An antibody Fv against a DUF4625 domain-containing protein from Alistipes

This site posed a problem of mixed chemistry. Its strands offered valine, leucine and tyrosine side chains among serines and charged residues, while its loops added acids and a phenylalanine. A binder had to cover the greasy parts without stranding the polar groups between them. The target was a DUF4625 domain-containing protein from Alistipes, possibly just one domain of it. Nothing here was measured; every structure and outcome was predicted.

The target sequence: MKKWFLFLIFIACAIPSCELKEVGPEQTTFPVITDEGATIEDGGRVSSVQKVYVQANISNQYGAFYAQVKYDVKWTDKNGVEHTEQKSTNAYYFKATSDTVFYEAIIPAQKAGSTVYWLIVVTNENGLSSVTEAQQYSVYAI

The starting Fv: VH: QVQLQQSGDDLVKPGASVKLSCKASGYTFTSHSIDWIKQRPGQGLEWIGRIKPKNGYTYYNEIFKGKATLTVDISSSTAYIQLSSLSSEDSAVYFCARALDGRLGLGYWGQGTSVTVSS VL: DIQMTQSPASLSASVGETVTITCRTSGDVGFRLAWYQQKQGKSPQLLVYNKNVLADGVPSRFSGSGSVTQYTLKISSLQPEDFGNYYCQHPSILKDTFGGGTKVEIK

Predicted complex (target, then binder):
């Protein structure tokens, strides 16, 4: 909880019968990612024009504020030199059940010869984050 | 609970190979990667690589490519590191480690295996 | 590749003092920063992960902070059991990087 927000709570409790309510840093519950997947299996291959759709399933019990896909794109240039570019894309809420919140992201098409390594980061309102194991796919030319 | 039990220390000759083990218990072995870390006497920590037991995929620090080979045996919940063409620079303690559930911190460490290369 | 520069390389402090260790990164690592304590002859122990979250069982006198390229580990009210080596670490998808370490000695 931000200090600025806590200060607003204290101001609201200037009302006569109001008890001060402190929403503090006692939140220790991390978001729980219960499953994740993509339109490609770990170690699979996509073409240089295909997007990859990634889904995160998050327990509705512990909350989430936003989610991102972090992905590294690795390629070897014509001189044999390896390059890595670190990127991210937001995942967006698209539905929920009583137990699970679902987020979806799109990794844009990548150039042929690349390997993409990705994982999901979910962050709650208190700034606590959980992550998945990394997965990867390779990119072929059409 | 989560434990990583490493093999006993080794004394080896230059030019030989050695294979060290890291037996995992207290969790589903295929659910988390295993990291390997080298520490020479009196020196800092140096990341060797990571292996995903689920599919055997490996990630190496570039300086250890050709030196270290990471493997797993899922049936025994054991990760291995093989070090080849040993020289005195390979004398070190080797740790295996695993991240906390859903976190980016190595919360579980083996006790380390000391490898001594001598002629 | 992210390079990690840890400072100071060593420090001496008295019991009860507050010390700060700095880890500078060559690029933005966001929350992907951890701190470890290693006592002589032992395995490293995780102190802080996700830049500022204490691992279970770590005393509250330890705290992590920072952003972008500069991160700190603070030890308030230094205790005799706190001497040893401290390492920062950036866990990334393709590789981990450790800082060079800081030796903390008690005066």
């Amino acid at each position: 909880m931000k200090k600025w927000f806590l200060f607003l709570i204290f101001i609201a409790c200037a009302i006569p019968s109001c008890e001060l309510k402190e929403v503090g840093p006692e939140q220790t519950t991390f978001p729980v990612i219960t499953d994740e997947g993509a339109t490609i299996e770990d170690g699979g291959r996509v073409s240089s024009v295909q997007k990859v759709y990634v889904q995160a399933n998050i327990s509705n019990q512990y909350g989430a504020f936003y989610a991102q896909v972090k992905y590294d794109v690795k390629w070897t240039d014509k001189n044999g030199v390896e390059h890595t570019e670190q990127k991210s894309t937001n995942a967006y809420y698209f539905k929920a059940t009583s137990d699970t919140v679902f987020y979806e992201a799109i990794i844009p098409a990548q150039k042929a010869g690349s390997t993409v390594y990705w994982l999901i980061v979910v962050t709650n309102e208190n700034g606590l984050s959980s992550v998945t194991e990394a997965q990867q796919y390779s990119v072929y030319a059409i | 609970q989560v434990q990583l039990q490493q093999s006993g220390d080794d004394l080896v000759k230059p030019g030989a190979s050695v294979k060290l083990s890291c037996k995992a218990s207290g969790y589903t072995f295929t659910s988390h990667s295993i990291d390997w870390i080298k520490q020479r006497p009196g020196q800092g920590l140096e990341w060797i690589g990571r292996i995903k037991p689920k599919n055997g995929y490996t990630y190496y620090n570039e300086i250890f490519k050709g030196k270290a080979t990471l493997t797993v045996d899922i049936s025994s919940s054991t990760a291995y590191i093989q070090l080849s063409s040993l020289s005195s620079e390979d004398s070190a303690v080797y740790f295996c480690a695993r991240a906390l559930d859903g976190r980016l911190g190595l919360g579980y460490w083996g006790q380390g295996t000391s490898v001594t290369v001598s002629s | 590749d992210i390079q990690m520069t840890q400072s100071p390389a060593s420090l001496s402090a008295s019991v009860g003092e507050t010390v700060t260790i700095t880890c500078r990164t060559s690029g933005d690592v966001g929350f992907r920063l951890a701190w470890y304590q290693q006592k002589q002859g032992k395995s490293p122990q995780l102190l802080v992960y996700n830049k500022n979250v204490l691992a279970d069982g770590v005393p509250s006198r330890f705290s992590g902070s920072g952003s972008v390229t500069q991160y700190t580990l603070k030890i308030s009210s230094l205790q005799p059991e706190d001497f040893g080596n401290y390492y920062c670490q950036h866990p990334s998808i393709l590789k981990d990087t450790f800082g060079g370490g800081t030796k903390v000695e008690i005066k």

Numbering runs sequentially along each chain. Binder residues are marked VH or VL, and unmarked ones belong to the target.

At the outset, CDR-H1 and CDR-H2 met the acidic loop residues E133 and D42, and CDR-H3 paired with the backbone of V131. The light chain covered F30, the strand surface around V121, and a patch around Y117. This design was the current lead until a swap improved on it.

The first trial, VH Y57D, was predicted to bind worse. In CDR-H2, the tyrosine had lain against G43 and Q136. Aspartate gave up that packing and put a negative charge near D42, so lost surface and repulsion probably both contributed.

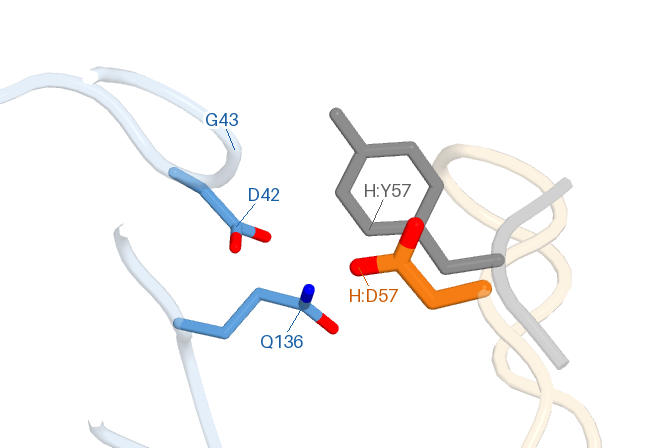
VH Y57D near target D42, G43 and Q136, with the old side chain gray, the new one orange and target residues blue. Throughout, dashed lines are the polar contacts of just the one model drawn; only those that persist from model to model count as bonds in the text.

The second trial, VL Y49F, was predicted to be neutral. Either ring at this framework position rested on F30, suggesting that the hydroxyl added little. The tyrosine stayed.

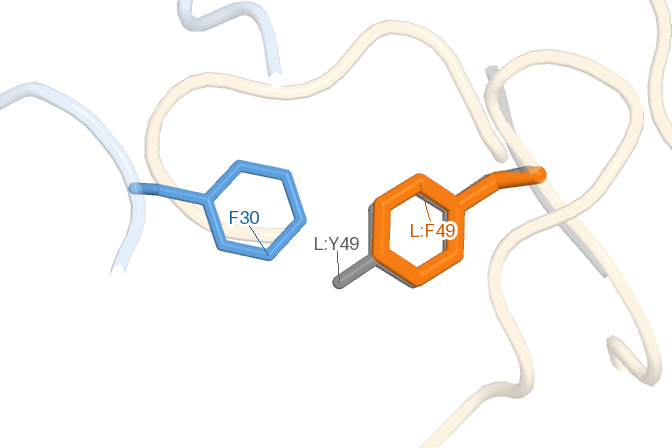
VL Y49F beside target F30.

The third trial introduced VH K52N, and the outcome was a steep decline in predicted binding. This CDR-H2 lysine had formed a salt bridge with D42 and a hydrogen bond to the A134 backbone. The variant could not be placed reliably on the target, so its contacts were unknown, but a shorter, uncharged amide would struggle to do both jobs.

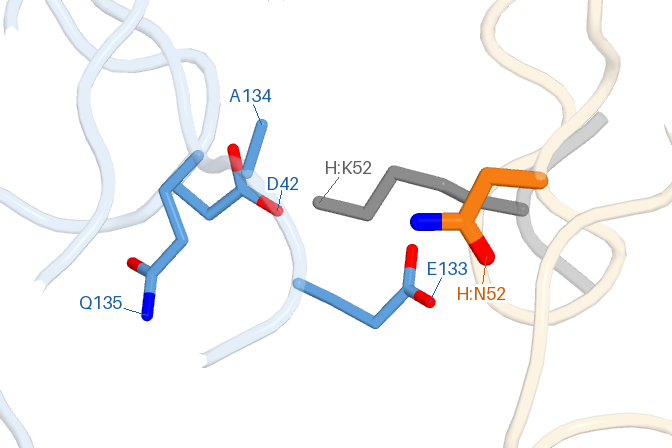
VH K52N with target D42, E133, A134 and Q135.

With VL N50L, in the fourth trial, the Fv was expected to bind far more loosely. The CDR-L2 asparagine had hydrogen-bonded to the backbone of S129, and again no trustworthy complex emerged. Leucine is similar in size but has no polar side-chain atoms, so it may have left that backbone group covered and without a partner.

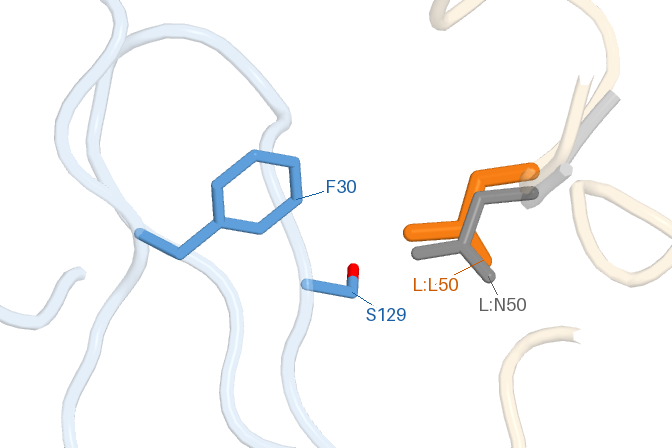
VL N50L, laid onto the earlier design's pose, with target F30 and S129.

As for VH S31N, the fifth trial left predicted binding about where it was. Serine and asparagine both only grazed E133 from CDR-H1, which suggested a position too peripheral for the difference to matter. The swap was not kept.

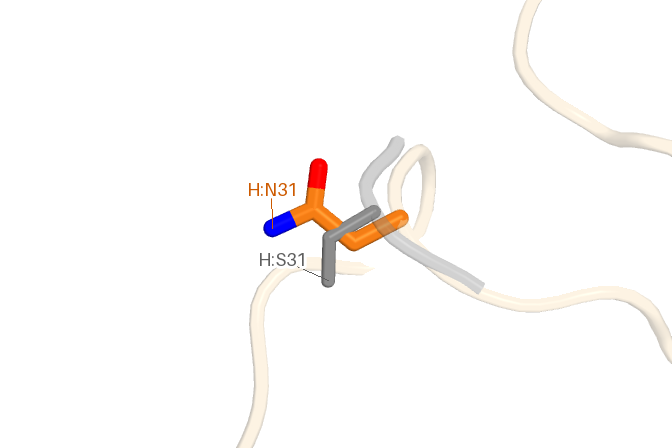
VH S31N, with no target residue close enough to be drawn.

The sixth trial, VL F31W, came out as neutral for computed affinity. In CDR-L1, tryptophan covered V121, S129 and V131 just as phenylalanine had, so the larger ring found no new partner. Elsewhere, VH K65 gained a salt bridge with E82 and VH Y59 lost its hydrogen bond to Q136. The current lead was unchanged.

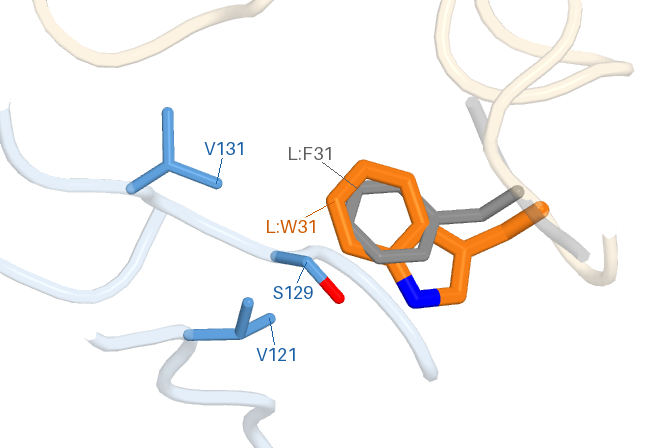
VL F31W against target V121, S129 and V131.

The seventh trial combined VH Y59W with VL N50L, and predicted binding fell sharply. The CDR-H2 tyrosine had packed against Y117 and hydrogen-bonded to Q136, while the asparagine had held the S129 backbone. The variant had no dependable binding pose. Since VL N50L alone had already caused a large predicted loss, the tryptophan could not be judged.

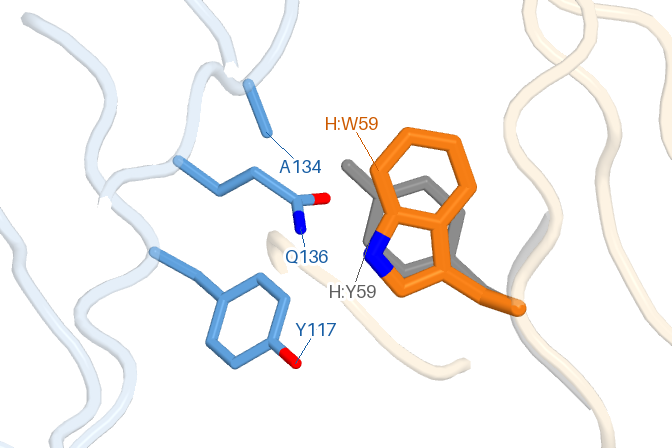
VH Y59W, laid onto the earlier design's pose, with target Y117, A134 and Q136.

With VH K52V, the eighth trial, the modelled grip was far looser. Valine could supply neither the salt bridge to D42 nor the hydrogen bond to A134, and the complex was too uncertain to read. A polar and a nonpolar replacement had now fared alike, pointing to the lysine's charge and reach as the likely requirements.

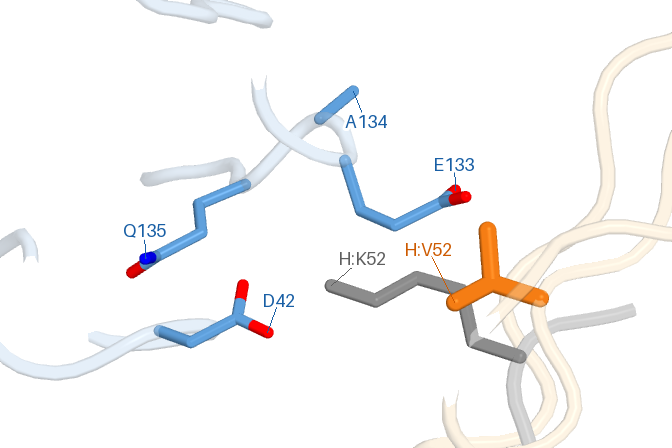
VH K52V with target D42, E133, A134 and Q135.

In the ninth trial, VH Y57F, the Fv ended up with better predicted binding. Phenylalanine kept the packing on G43 and Q136 and also lay against D42. Without the hydroxyl, the ring may have settled more closely onto that loop. This variant became the current lead.

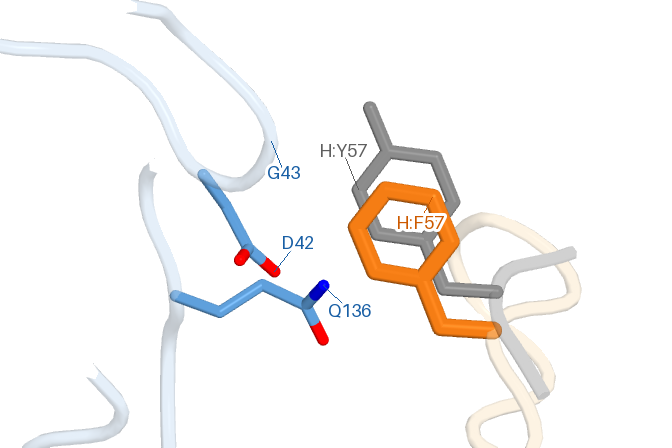
VH Y57F against target D42, G43 and Q136.

The tenth trial paired VH F57Y with VL R32M and raised the predicted affinity. The restored tyrosine covered G43 and Q136 but no longer D42. In CDR-L1, arginine had made no lasting contact, whereas methionine packed against K70. Because this design differed from the start only by VL R32M, the methionine could be credited with the gain over the start. Plausibly it suited the hydrocarbon stem of K70 while removing a positive charge from that lysine's neighborhood. The current lead now carried VH Y57 and VL M32.

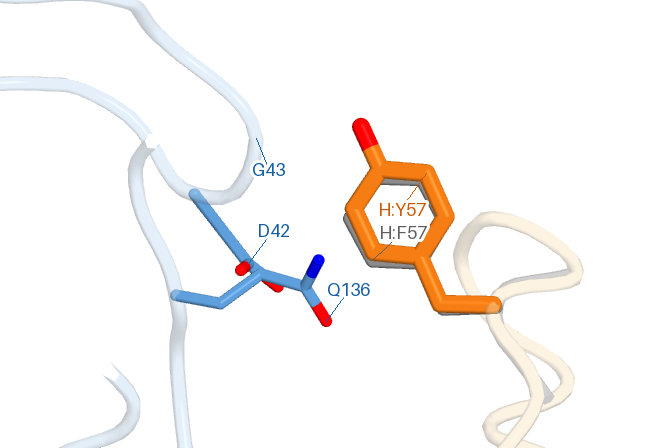
VH F57Y near target D42, G43 and Q136.

The eleventh trial made two swaps, VH Y57N and VH G102N, with little change in predicted binding. VH N57 only brushed D42 and Q136, giving up the ring's packing. In CDR-H3, VH N102 preserved the backbone pairing with V131 and added packing on F30 and S130. Its neighbor VH R103 left those residues to pack on V131 and hydrogen-bond to its backbone. VH E62 gained a salt bridge with K74, and VH Y59 lost its bond to Q136. Gains and losses may have cancelled, but the swaps could not be separated, and neither was kept.

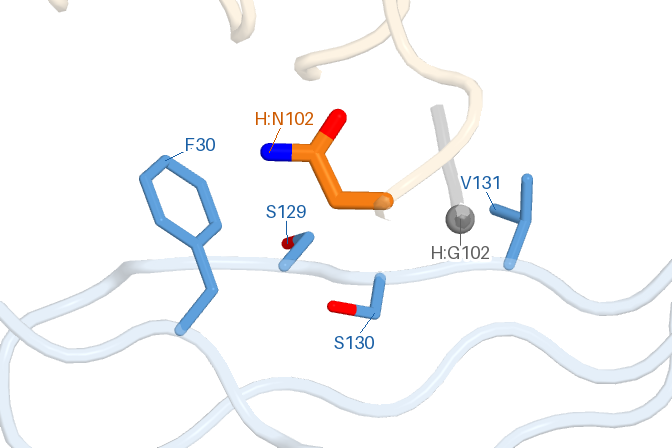
VH G102N with target F30, S129, S130 and V131.

Given VH H32F and VH S33N in the twelfth trial, the Fv was predicted to hold the target more loosely. VH position 32 hardly reached E133 with either ring. VH S33 had hydrogen-bonded to E133 through both backbone and side chain, and asparagine kept only the side-chain bond. VL M32 also came away from K70. The lost backbone bond was a plausible cause, though neither swap was tested alone.

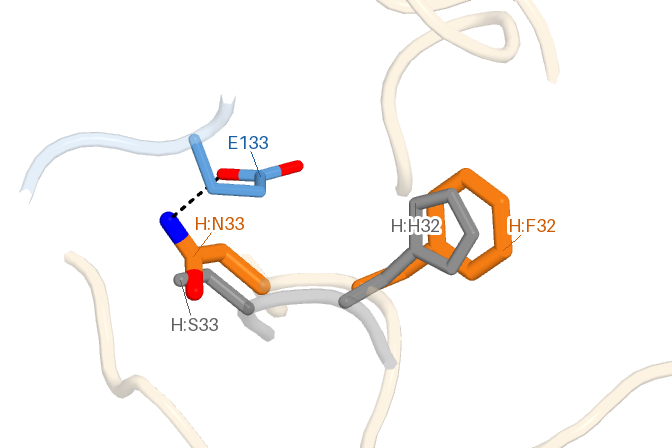
VH S33N and VH H32F beside target E133.

As for VH S33N with VL F31L, the thirteenth trial also ended in weaker predicted binding. This time the asparagine made only glancing contact with E133, losing the serine's hydrogen bonds. VL F31 had rested on V121 and S129, whereas the smaller leucine merely skimmed T123 and S129. Either loss could have mattered, and the current lead stood.

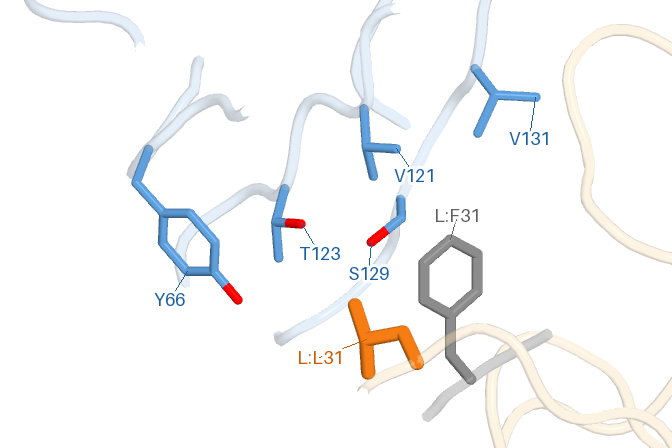
VL F31L with target Y66, V121, T123, S129 and V131.

The fourteenth trial, VH R103Q, enhanced the computed affinity. In CDR-H3, arginine had packed on F30 and hydrogen-bonded to S130. Glutamine kept the packing and bonded to the S129 backbone instead. The arginine had formed no salt bridge, so a neutral amide may have offered a hydrogen bond at a lower cost in shed water. This became the current lead.

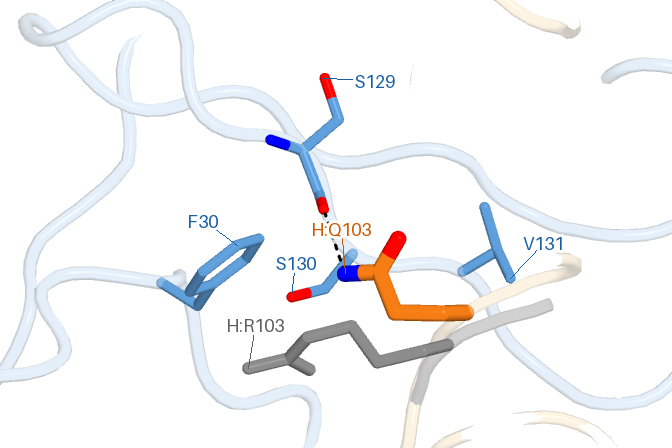
VH R103Q with target F30, S129, S130 and V131.

The fifteenth trial brought in VH G105E and VL S92G, and predicted binding improved. Neither glycine nor glutamate at VH 105, in CDR-H3, touched the target consistently. In CDR-L3, the serine's faint contact with Q86 disappeared. Elsewhere, VL F31 and VL M32 both gained packing on V131, with the methionine leaving K70. The swapped residues' own contacts did not explain the gain. The loops may have resettled, but neither swap could take the credit alone. Both were kept.

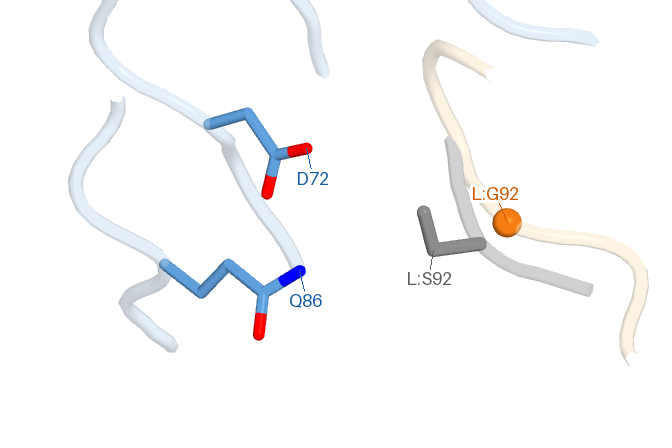
VL S92G near target D72 and Q86.

That design was the best overall, predicted to bind far better than the start and with a confidently modelled interface. It carried VH R103Q, VH G105E, VL R32M and VL S92G.

The final Fv: VH: QVQLQQSGDDLVKPGASVKLSCKASGYTFTSHSIDWIKQRPGQGLEWIGRIKPKNGYTYYNEIFKGKATLTVDISSSTAYIQLSSLSSEDSAVYFCARALDGQLELGYWGQGTSVTVSS VL: DIQMTQSPASLSASVGETVTITCRTSGDVGFMLAWYQQKQGKSPQLLVYNKNVLADGVPSRFSGSGSVTQYTLKISSLQPEDFGNYYCQHPGILKDTFGGGTKVEIK

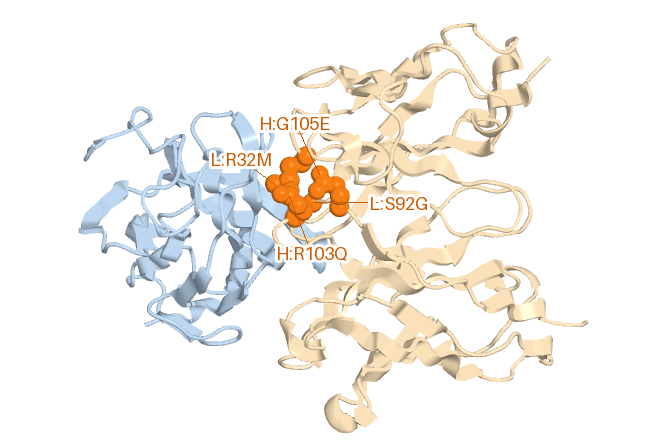
The whole final complex, with the target pale blue, the binder pale orange and the side chains that differ from the start as orange spheres.

The predictions favored precise polar anchors around a hydrophobic core of contacts. The clearest anchors were a long cation at VH 52, for D42 and the A134 backbone, and an asparagine at VL 50, for the S129 backbone. Glutamine was preferred to arginine at VH 103, also facing S129, and serine at VH 33 looked the safer partner for E133. The CDR-H3 backbone pairing with V131 persisted whether VH 102 was glycine or asparagine.

For packing, the models favored aromatic rings at VH 57 against G43 and Q136, at VL 49 against F30, and, less certainly, at VL 31 over V121 and V131. Methionine did better than arginine at VL 32. VH L104 on V131, and VL I93 and VL L94 around Y117, remained in contact but were never varied. The swaps to avoid, on these predictions, were an acid beside D42, a short neutral residue in place of VH K52, and a hydrophobe in place of VL N50.